# Side-chain swaps in a minibinder against a YceI-like protein

The target was a lipid/polyisoprenoid-binding YceI-like domain-containing protein from a Cyclobacteriaceae bacterium.

Target sequence: MKNILFLTLALIFGTSINSSAQKFNIDNEISSLTIFGTSTLHDWKLNAEKIIGNAEFEITGKKLKSIKALSIEVPVEPMKSGLDAIDSHMRTAMTANNSSVVTFILKEVTMLAQNTIGGYTVQANGNITIIKNTKPVALQATIEMKDDGSIRIFGETHINMTDYGVAPPQAEMGSIKTEDEVKVVFDVVFVK

The starting design was a 63-residue minibinder with two helices.

Starting sequence: MSEEEEKEFKKMMEELEREFKELRKEYENKDDDEDEEEYDILSRILAQAMIPLQIFYELIKNQ

Modelled complex:
Amino acid sequence: MKNILFLTLALIFGTSINSSAQKFNIDNEISSLTIFGTSTLHDWKLNAEKIIGNAEFEITGKKLKSIKALSIEVPVEPMKSGLDAIDSHMRTAMTANNSSVVTFILKEVTMLAQNTIGGYTVQANGNITIIKNTKPVALQATIEMKDDGSIRIFGETHINMTDYGVAPPQAEMGSIKTEDEVKVVFDVVFVK
Amino acid sequence: MSEEEEKEFKKMMEELEREFKELRKEYENKDDDEDEEEYDILSRILAQAMIPLQIFYELIKNQ
């Protein structure tokens, strides 16, 4: 009887601990990623039309305990500007070149601190790959645990195009030179 | 990327560069505040189209 009671208690206790890693995927419809650049004349931007990603979050109750894995893929797409003919040609070319992907893979969480109920600051190291060039990055982001069980991660980071073998654009007219550094602003929502 | 797609990208890039050059020439000697604002708006539209296209071309070309 004591052994049966102990086994029953261990089963009940084991099943009431919600500290296992849970798998989430990005909801593209409510997520965004925008690349902002500067030039000698005008700023420019590039919106991600599609964001694919998954993560494993360790959650106990309503608290985020750790991020076990996270990866994001962003197909390279042109900014839809007001030039529909150009945007249409770019979409056709992008469909034909399915391998033009920018990825982020989380390597290590270096800090995870709770700031508010359901709100966290995270610092992390990861790898960004553009085509065949992979570089380590350190970034900081804010995490919101939403009431519907989704997890929003948002922030910004900076990269240099030349680190990935991309020459900053120049106009042959000599009037526009783009800066090498670009700002990546992200706001992604993970759902179960 | 096919050879035909690459030719179309290059053609679009050349057309945008030509339009920017023509816009710059049209406003080069104007010093009215209204003309400067119009140049700024039009050049922003052209740059916003041209710069992302050049970046995509570099990315796709190097595949």

The target site comprised a strand carrying W44 to L46, a helical stretch from I86 to N97, and neighbouring loops, including those around H42, S81 and P169. All structures and outcomes came from computation, not from experiment. Each mutant was compared with its parent, the best design up to that point. Swap positions refer to the binder.

## 1. Positions 31 and 51

The first mutant combined D to K at loop position 31 with I to T at position 51 in helix 2. The starting design had no reliable docked model, so neither residue had assignable contacts. The predicted effect was weaker binding. The mutant also lacked a dependable placement, leaving the loss unexplained.

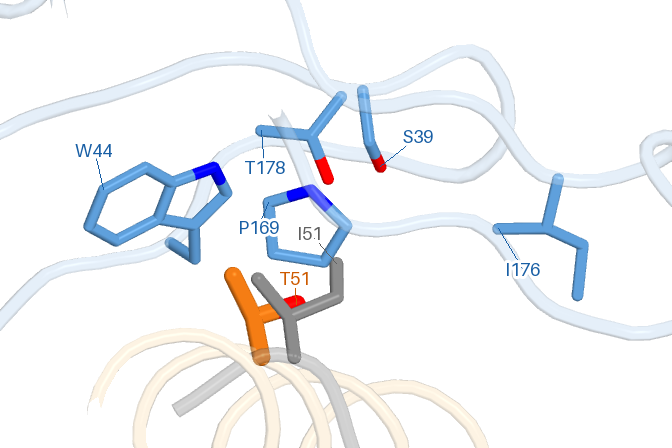
I to T at position 51 near target W44, P169 and T178, with the old side chain gray, the new one orange and target residues blue. Throughout, dashed lines are the polar contacts of just the one model drawn; some don't hold up in repeat predictions, and the text doesn't count them.

## 2. Positions 5 and 63

E to K at position 5 in helix 1 accompanied Q to E at terminal position 63, neither having known partners. These swaps yielded a looser predicted binder. Docking remained uncertain, so no structural reason could be given.

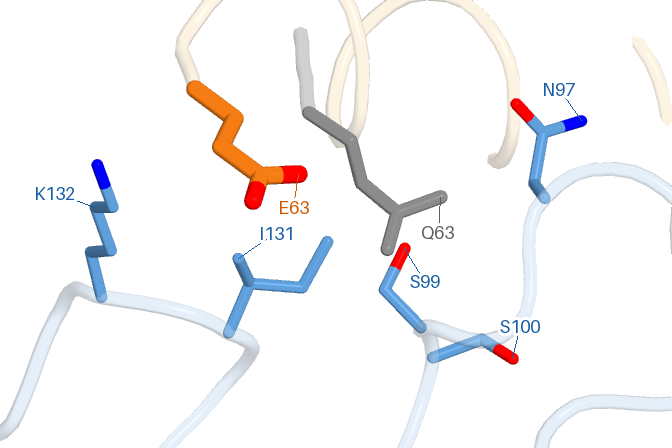
Q to E at position 63, with target N97, S99 and I131.

## 3. Position 48

Q to L at position 48 replaced a helix 2 amide whose contacts were undefined. The mutant was a weaker predicted binder than the parent. Leucine cannot form side-chain hydrogen bonds, but without a settled model this was only a possible cause.

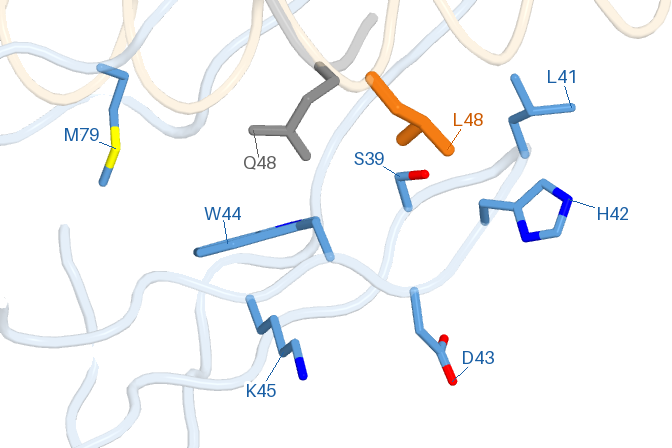
Q to L at position 48, with target H42, W44 and K45.

## 4. Position 51

I to K at position 51 put a charge in place of a hydrophobic residue, again without known partners. The result was a weaker predicted hit than the parent. No trustworthy complex emerged to show why, and the starting design was retained.

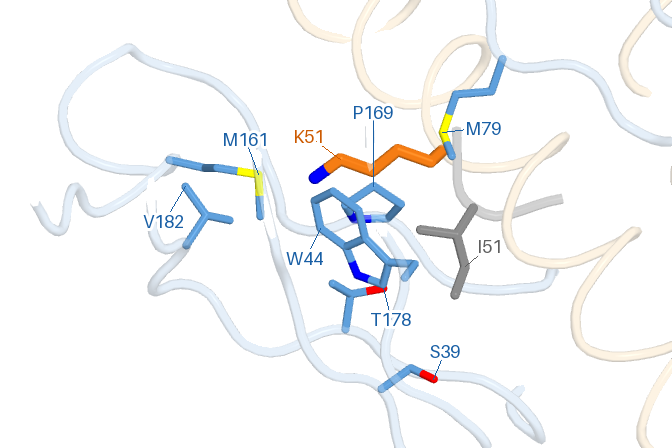
I to K at position 51, with target W44, M161 and P169.

## 5. Position 47

A to V at position 47 enlarged a small helix 2 residue with no assignable contacts. In predicted binding, this mutant far outperformed the parent. The binder now docked convincingly, with V47 against target H42. The branched side chain probably supplied a nonpolar surface for the histidine ring that alanine was too short to offer. This mutant became the parent.

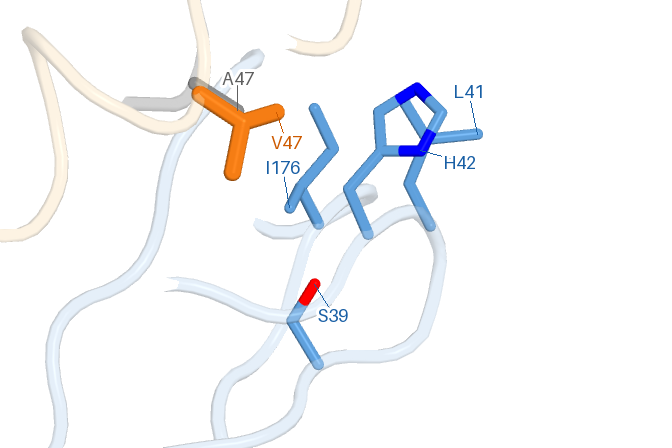
A to V at position 47, with target L41, H42 and I176.

## 6. Positions 8 and 20

Helix 1 received E to L at position 8 and F to R at position 20. E8 had grazed target H89, while F20 had rested on target L41, E172 and I176. Binding was predicted to become much weaker, and the defined docking was lost. Removing an aromatic ring from a largely hydrophobic patch was a plausible cause, although the swaps were not separated.

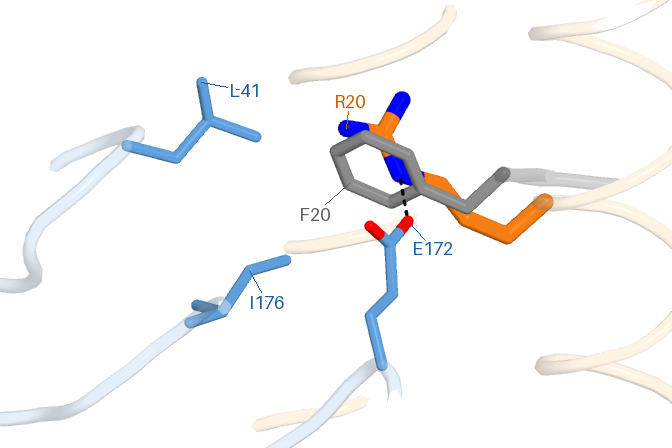
F to R at position 20, with target L41, E172 and I176.

## 7. Positions 5, 21, 41 and 49

The swaps were E to L at position 5, K to R at position 21, I to E at position 41 and A to Q at position 49. E5 had met target A93, K21 had brushed target E172, A49 had contacted target S81, and I41 had no consistent partner.

Together they yielded a tighter predicted binder. L5 lay against target M90, R21 still brushed target E172, Q49 skimmed target L83, and E41 stayed free. Binder P52 lost contact with target M79. Leucine may have suited the nonpolar face of the target helix better than glutamate, but no swap could be credited alone. All were carried forward.

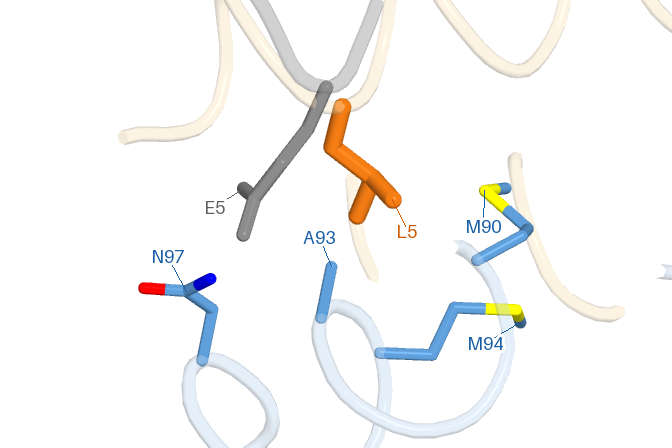
E to L at position 5, with target M90, A93 and M94.

## 8. Positions 28 and 58

E to K at loop position 28 was paired with E to Q at position 58 in helix 2. E28 had no lasting contact, and E58 had only grazed target V166. The mutant was a stronger predicted binder than the parent. K28 remained free, whereas Q58 settled against target V166 and A167 and hydrogen-bonded to the A167 backbone. A neutral amide can donate such a bond and is cheaper to bury than a carboxylate, which may explain the gain. Both swaps entered the parent.

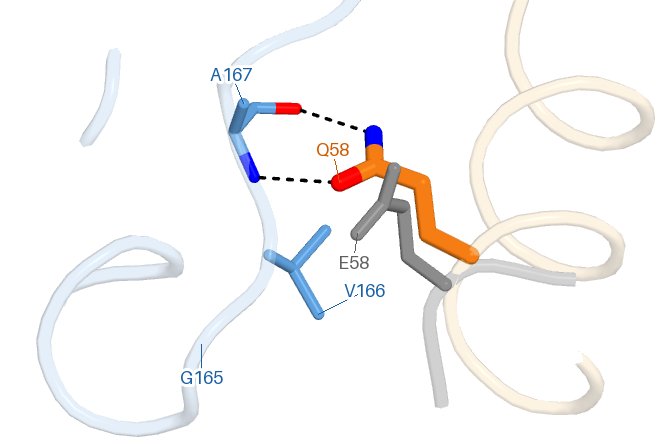
E to Q at position 58, with target G165, V166 and A167.

## 9. Positions 20, 52, 53 and 56

This mutant carried F to N at position 20, P to F at position 52, L to K at position 53 and F to Y at position 56. On the target, F20 had covered L41, E172 and I176, P52 had met L46 and S81, L53 had met I86, and F56 had contacted L46, V76, M79 and M90.

It was a far weaker predicted hit than the parent, and the binder shifted. N20 and K53 had no stable partners, and Y56 moved to target A93. F52 reached further, to target M79, K80 and M90, but this apparently could not offset the hydrophobic packing lost elsewhere.

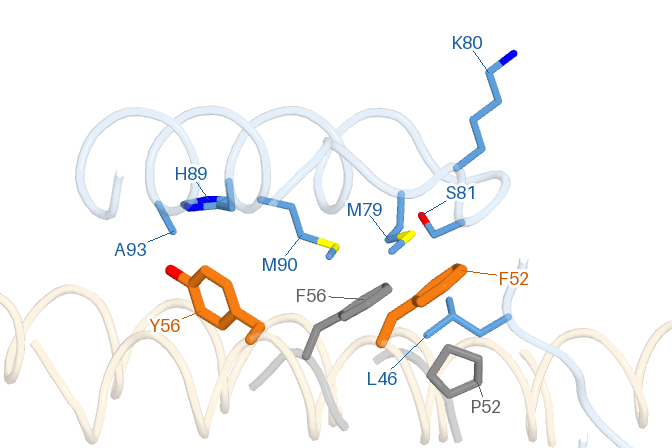
P to F at position 52 and F to Y at position 56, with target L46, M79, M90 and A93.

## 10. Positions 12, 40, 47 and 54

The swaps were M to H at position 12, D to I at position 40, V to S at position 47 and Q to F at position 54. M12 had rested on target I86, V47 had packed against target H42, and D40 had brushed it. Q54 had contacted target P169 and hydrogen-bonded to the target Q170 backbone.

Predicted binding fell far below the parent's. H12 only skimmed target G82 and L83, while I40 and S47 merely grazed target H42. F54 kept target P169 but lost the hydrogen bond. Poorer packing and the missing bond probably both contributed.

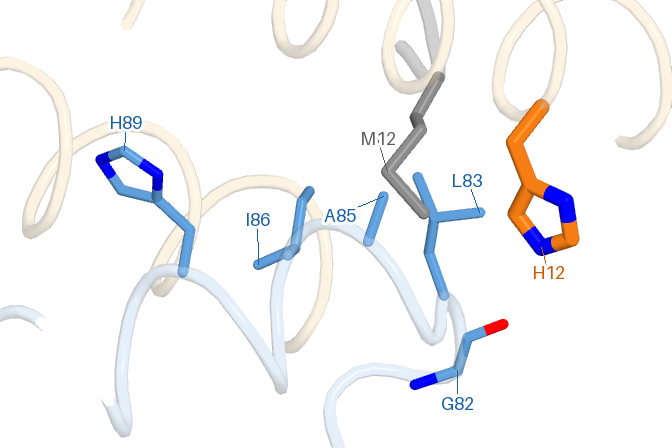
M to H at position 12, with target G82, L83 and I86.

## 11. Positions 48, 51, 52 and 56

Helix 2 received Q to N at position 48, I to P at position 51, P to A at position 52 and F to Y at position 56. Q48 had lain on target W44 and hydrogen-bonded to the target K45 backbone. I51 had contacted target W44, P169 and T178, while P52 and F56 had shared target L46.

The expected effect was much weaker binding. The binder shifted, and although N48 kept its partners, P51 lost target P169 and T178. A52 and Y56 left target L46 for the helix bearing M90. Relocating a proline may have reshaped helix 2, but the swaps were not isolated.

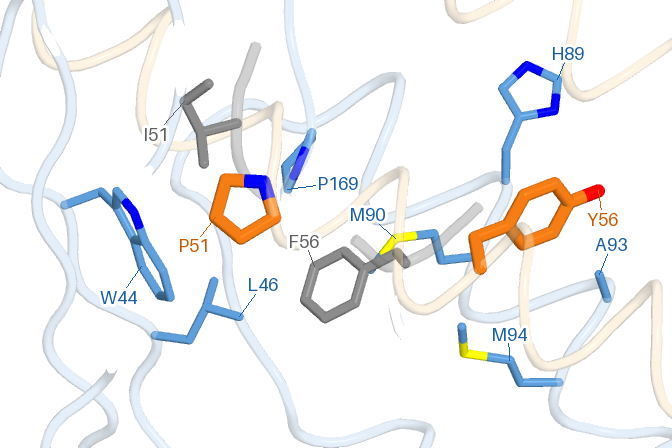
F to Y at position 56 and I to P at position 51, with target W44, L46, M90 and P169.

## 12. Position 19

E to Q at position 19 neutralized a helix 1 residue with no persistent target contact. The swap yielded a predicted binder about equivalent to the parent. Q19 also stayed clear of the target, which probably made its charge unimportant. It was not retained.

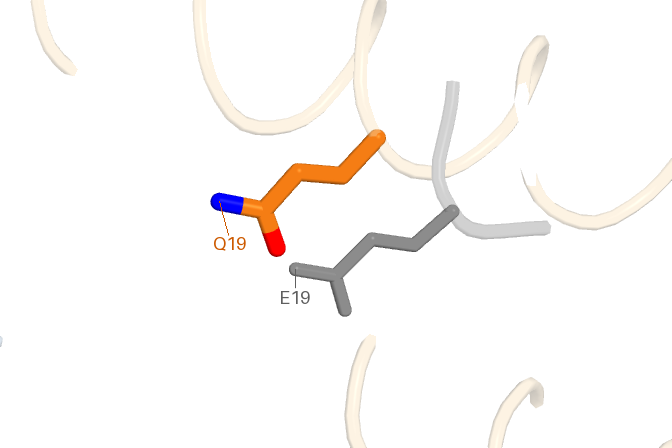
E to Q at position 19, with no target residue near enough to draw.

## 13. Positions 24, 51, 55 and 56

This mutant combined R to I at position 24, I to P at position 51, I to K at position 55 and F to Y at position 56. R24 had formed a salt bridge with target E172. I55 had contacted target W44, L46, M161 and P169, alongside the hydrophobic contacts of I51 and F56.

The mutant was a much weaker predicted binder and could not be docked reliably. A lost salt bridge, another helical proline and a charge among nonpolar residues were all plausible causes.

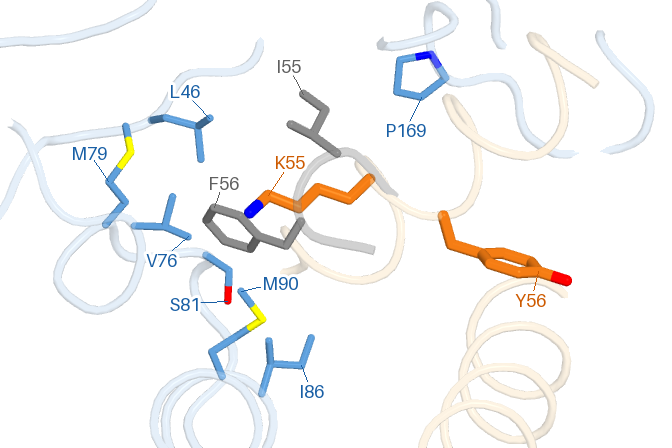
F to Y at position 56 and I to K at position 55, laid onto the parent's pose, with target L46, V76, M90 and P169.

## 14. Position 44

R to K at position 44 altered a helix 2 residue that leaned on target H42 and formed a backbone hydrogen bond with it. The mutant was predicted to be a comparable hit to the parent. K44 preserved both interactions, and binder L5 additionally reached target H89. The guanidinium group thus appeared dispensable. The parent was kept.

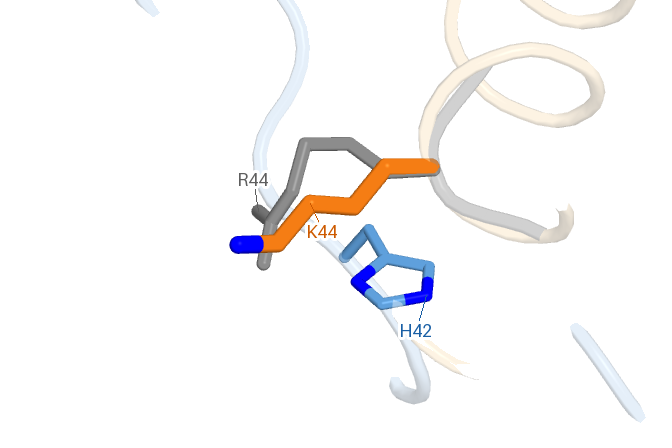
R to K at position 44, with target H42.

## 15. Positions 18 and 19

R to K at position 18 accompanied E to Q at position 19, both at helix 1 residues without regular target partners. Modelled binding paralleled that of the parent. Neither new residue engaged the target, consistent with a tolerant exposed surface. Neither swap was adopted.

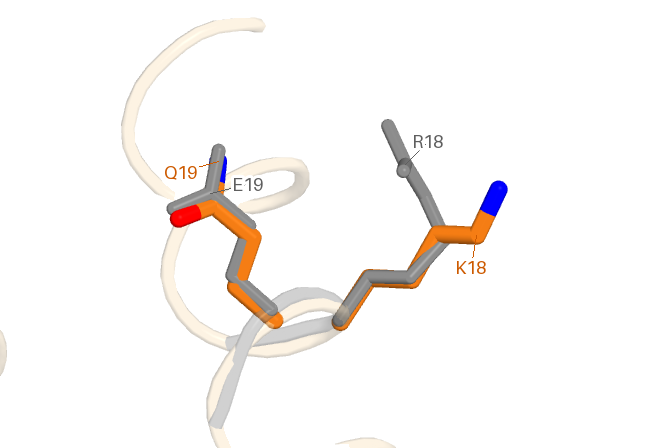
R to K at position 18 and E to Q at position 19, with no target residue near enough to draw.

## 16. Position 51

I to W at position 51 enlarged the residue lying against target W44, P169 and T178. The predicted effect was much weaker binding. W51 added contacts with target M161, V166 and P168 and a hydrogen bond to target T178, but the binder shifted. Binder I55 lost target W44, F20 lost target L41, and Q54 lost its bond to target Q170. The indole was probably too bulky, gaining contacts at its neighbours' expense.

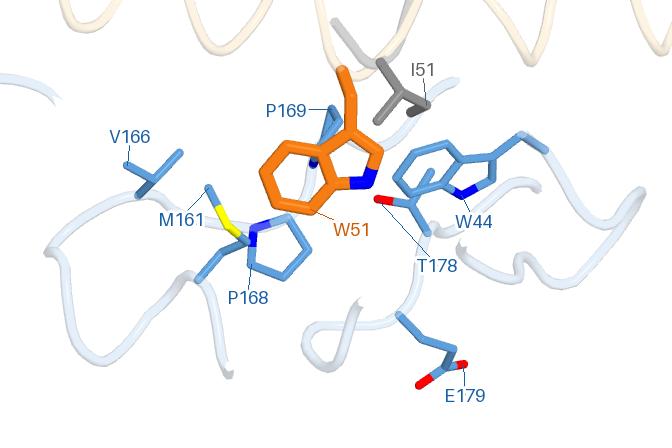
I to W at position 51, with the parent laid onto the new pose and target W44, M161, P169 and T178 shown.

## 17. Positions 8, 16, 20 and 40

The swaps were E to S at position 8, L to I at position 16, F to Y at position 20 and D to S at position 40. E8 had contacted target H89, L16 had no steady partner, F20 had covered target L41, E172 and I176, and D40 had brushed target H42.

They yielded a predicted binder roughly equivalent to the parent. Y20 kept the same partners, suggesting that either aromatic ring sufficed. S8 hydrogen-bonded to target H89, S40 made a backbone hydrogen bond with target H42, and I16 grazed target L83. Binder R21 gained a salt bridge to target E172, while F56 lost target M79. These changes may have offset one another, and the parent was kept.

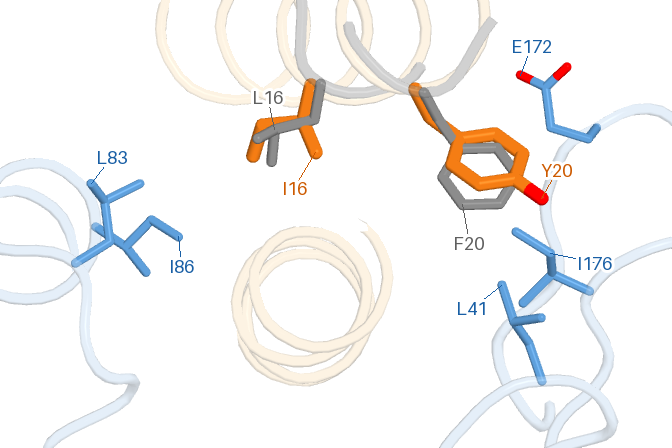
F to Y at position 20 and L to I at position 16, with target L41, L83, E172 and I176.

## Final design and target preferences

The best design was mutant 8, which carried the swaps from mutants 5, 7 and 8. It had a confidently modelled interface and far stronger predicted binding than the start.

Final sequence: MSEELEKEFKKMMEELEREFRELRKEYKNKDDDEDEEEYDELSRILVQQMIPLQIFYQLIKNQ

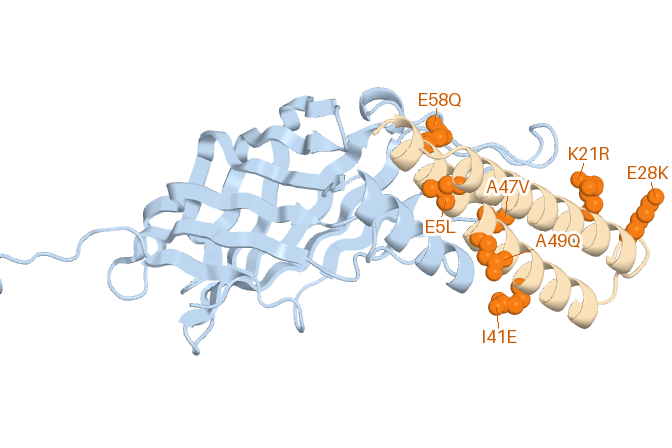
The final complex, with the target pale blue, the binder pale orange and side chains differing from the start as orange spheres.

The predictions favored a hydrophobic helix 2 face with closely fitted side chains. The clearest evidence was for valine at position 47 against target H42, and for isoleucine rather than tryptophan at position 51 against target W44 and P169. Binder P52, I55 and F56 extended this face over target L46, while M12 and L53 covered target I86. On helix 1, an aromatic residue at position 20 suited target L41 and I176, and L5 met the target helix near A93.

Polar contacts completed the interface. Binder Q48, Q54 and Q58 hydrogen-bonded to the target backbone at K45, Q170 and A167, and R24 paired with target E172. Positions 18, 19 and 44 tolerated conservative swaps.

The predictions disfavored excess bulk at position 51. They also disfavored mutants with proline there, tyrosine at position 56, or polar replacements for the nonpolar residues at positions 12, 20, 47, 53 and 55, although those swaps were tested only in combinations.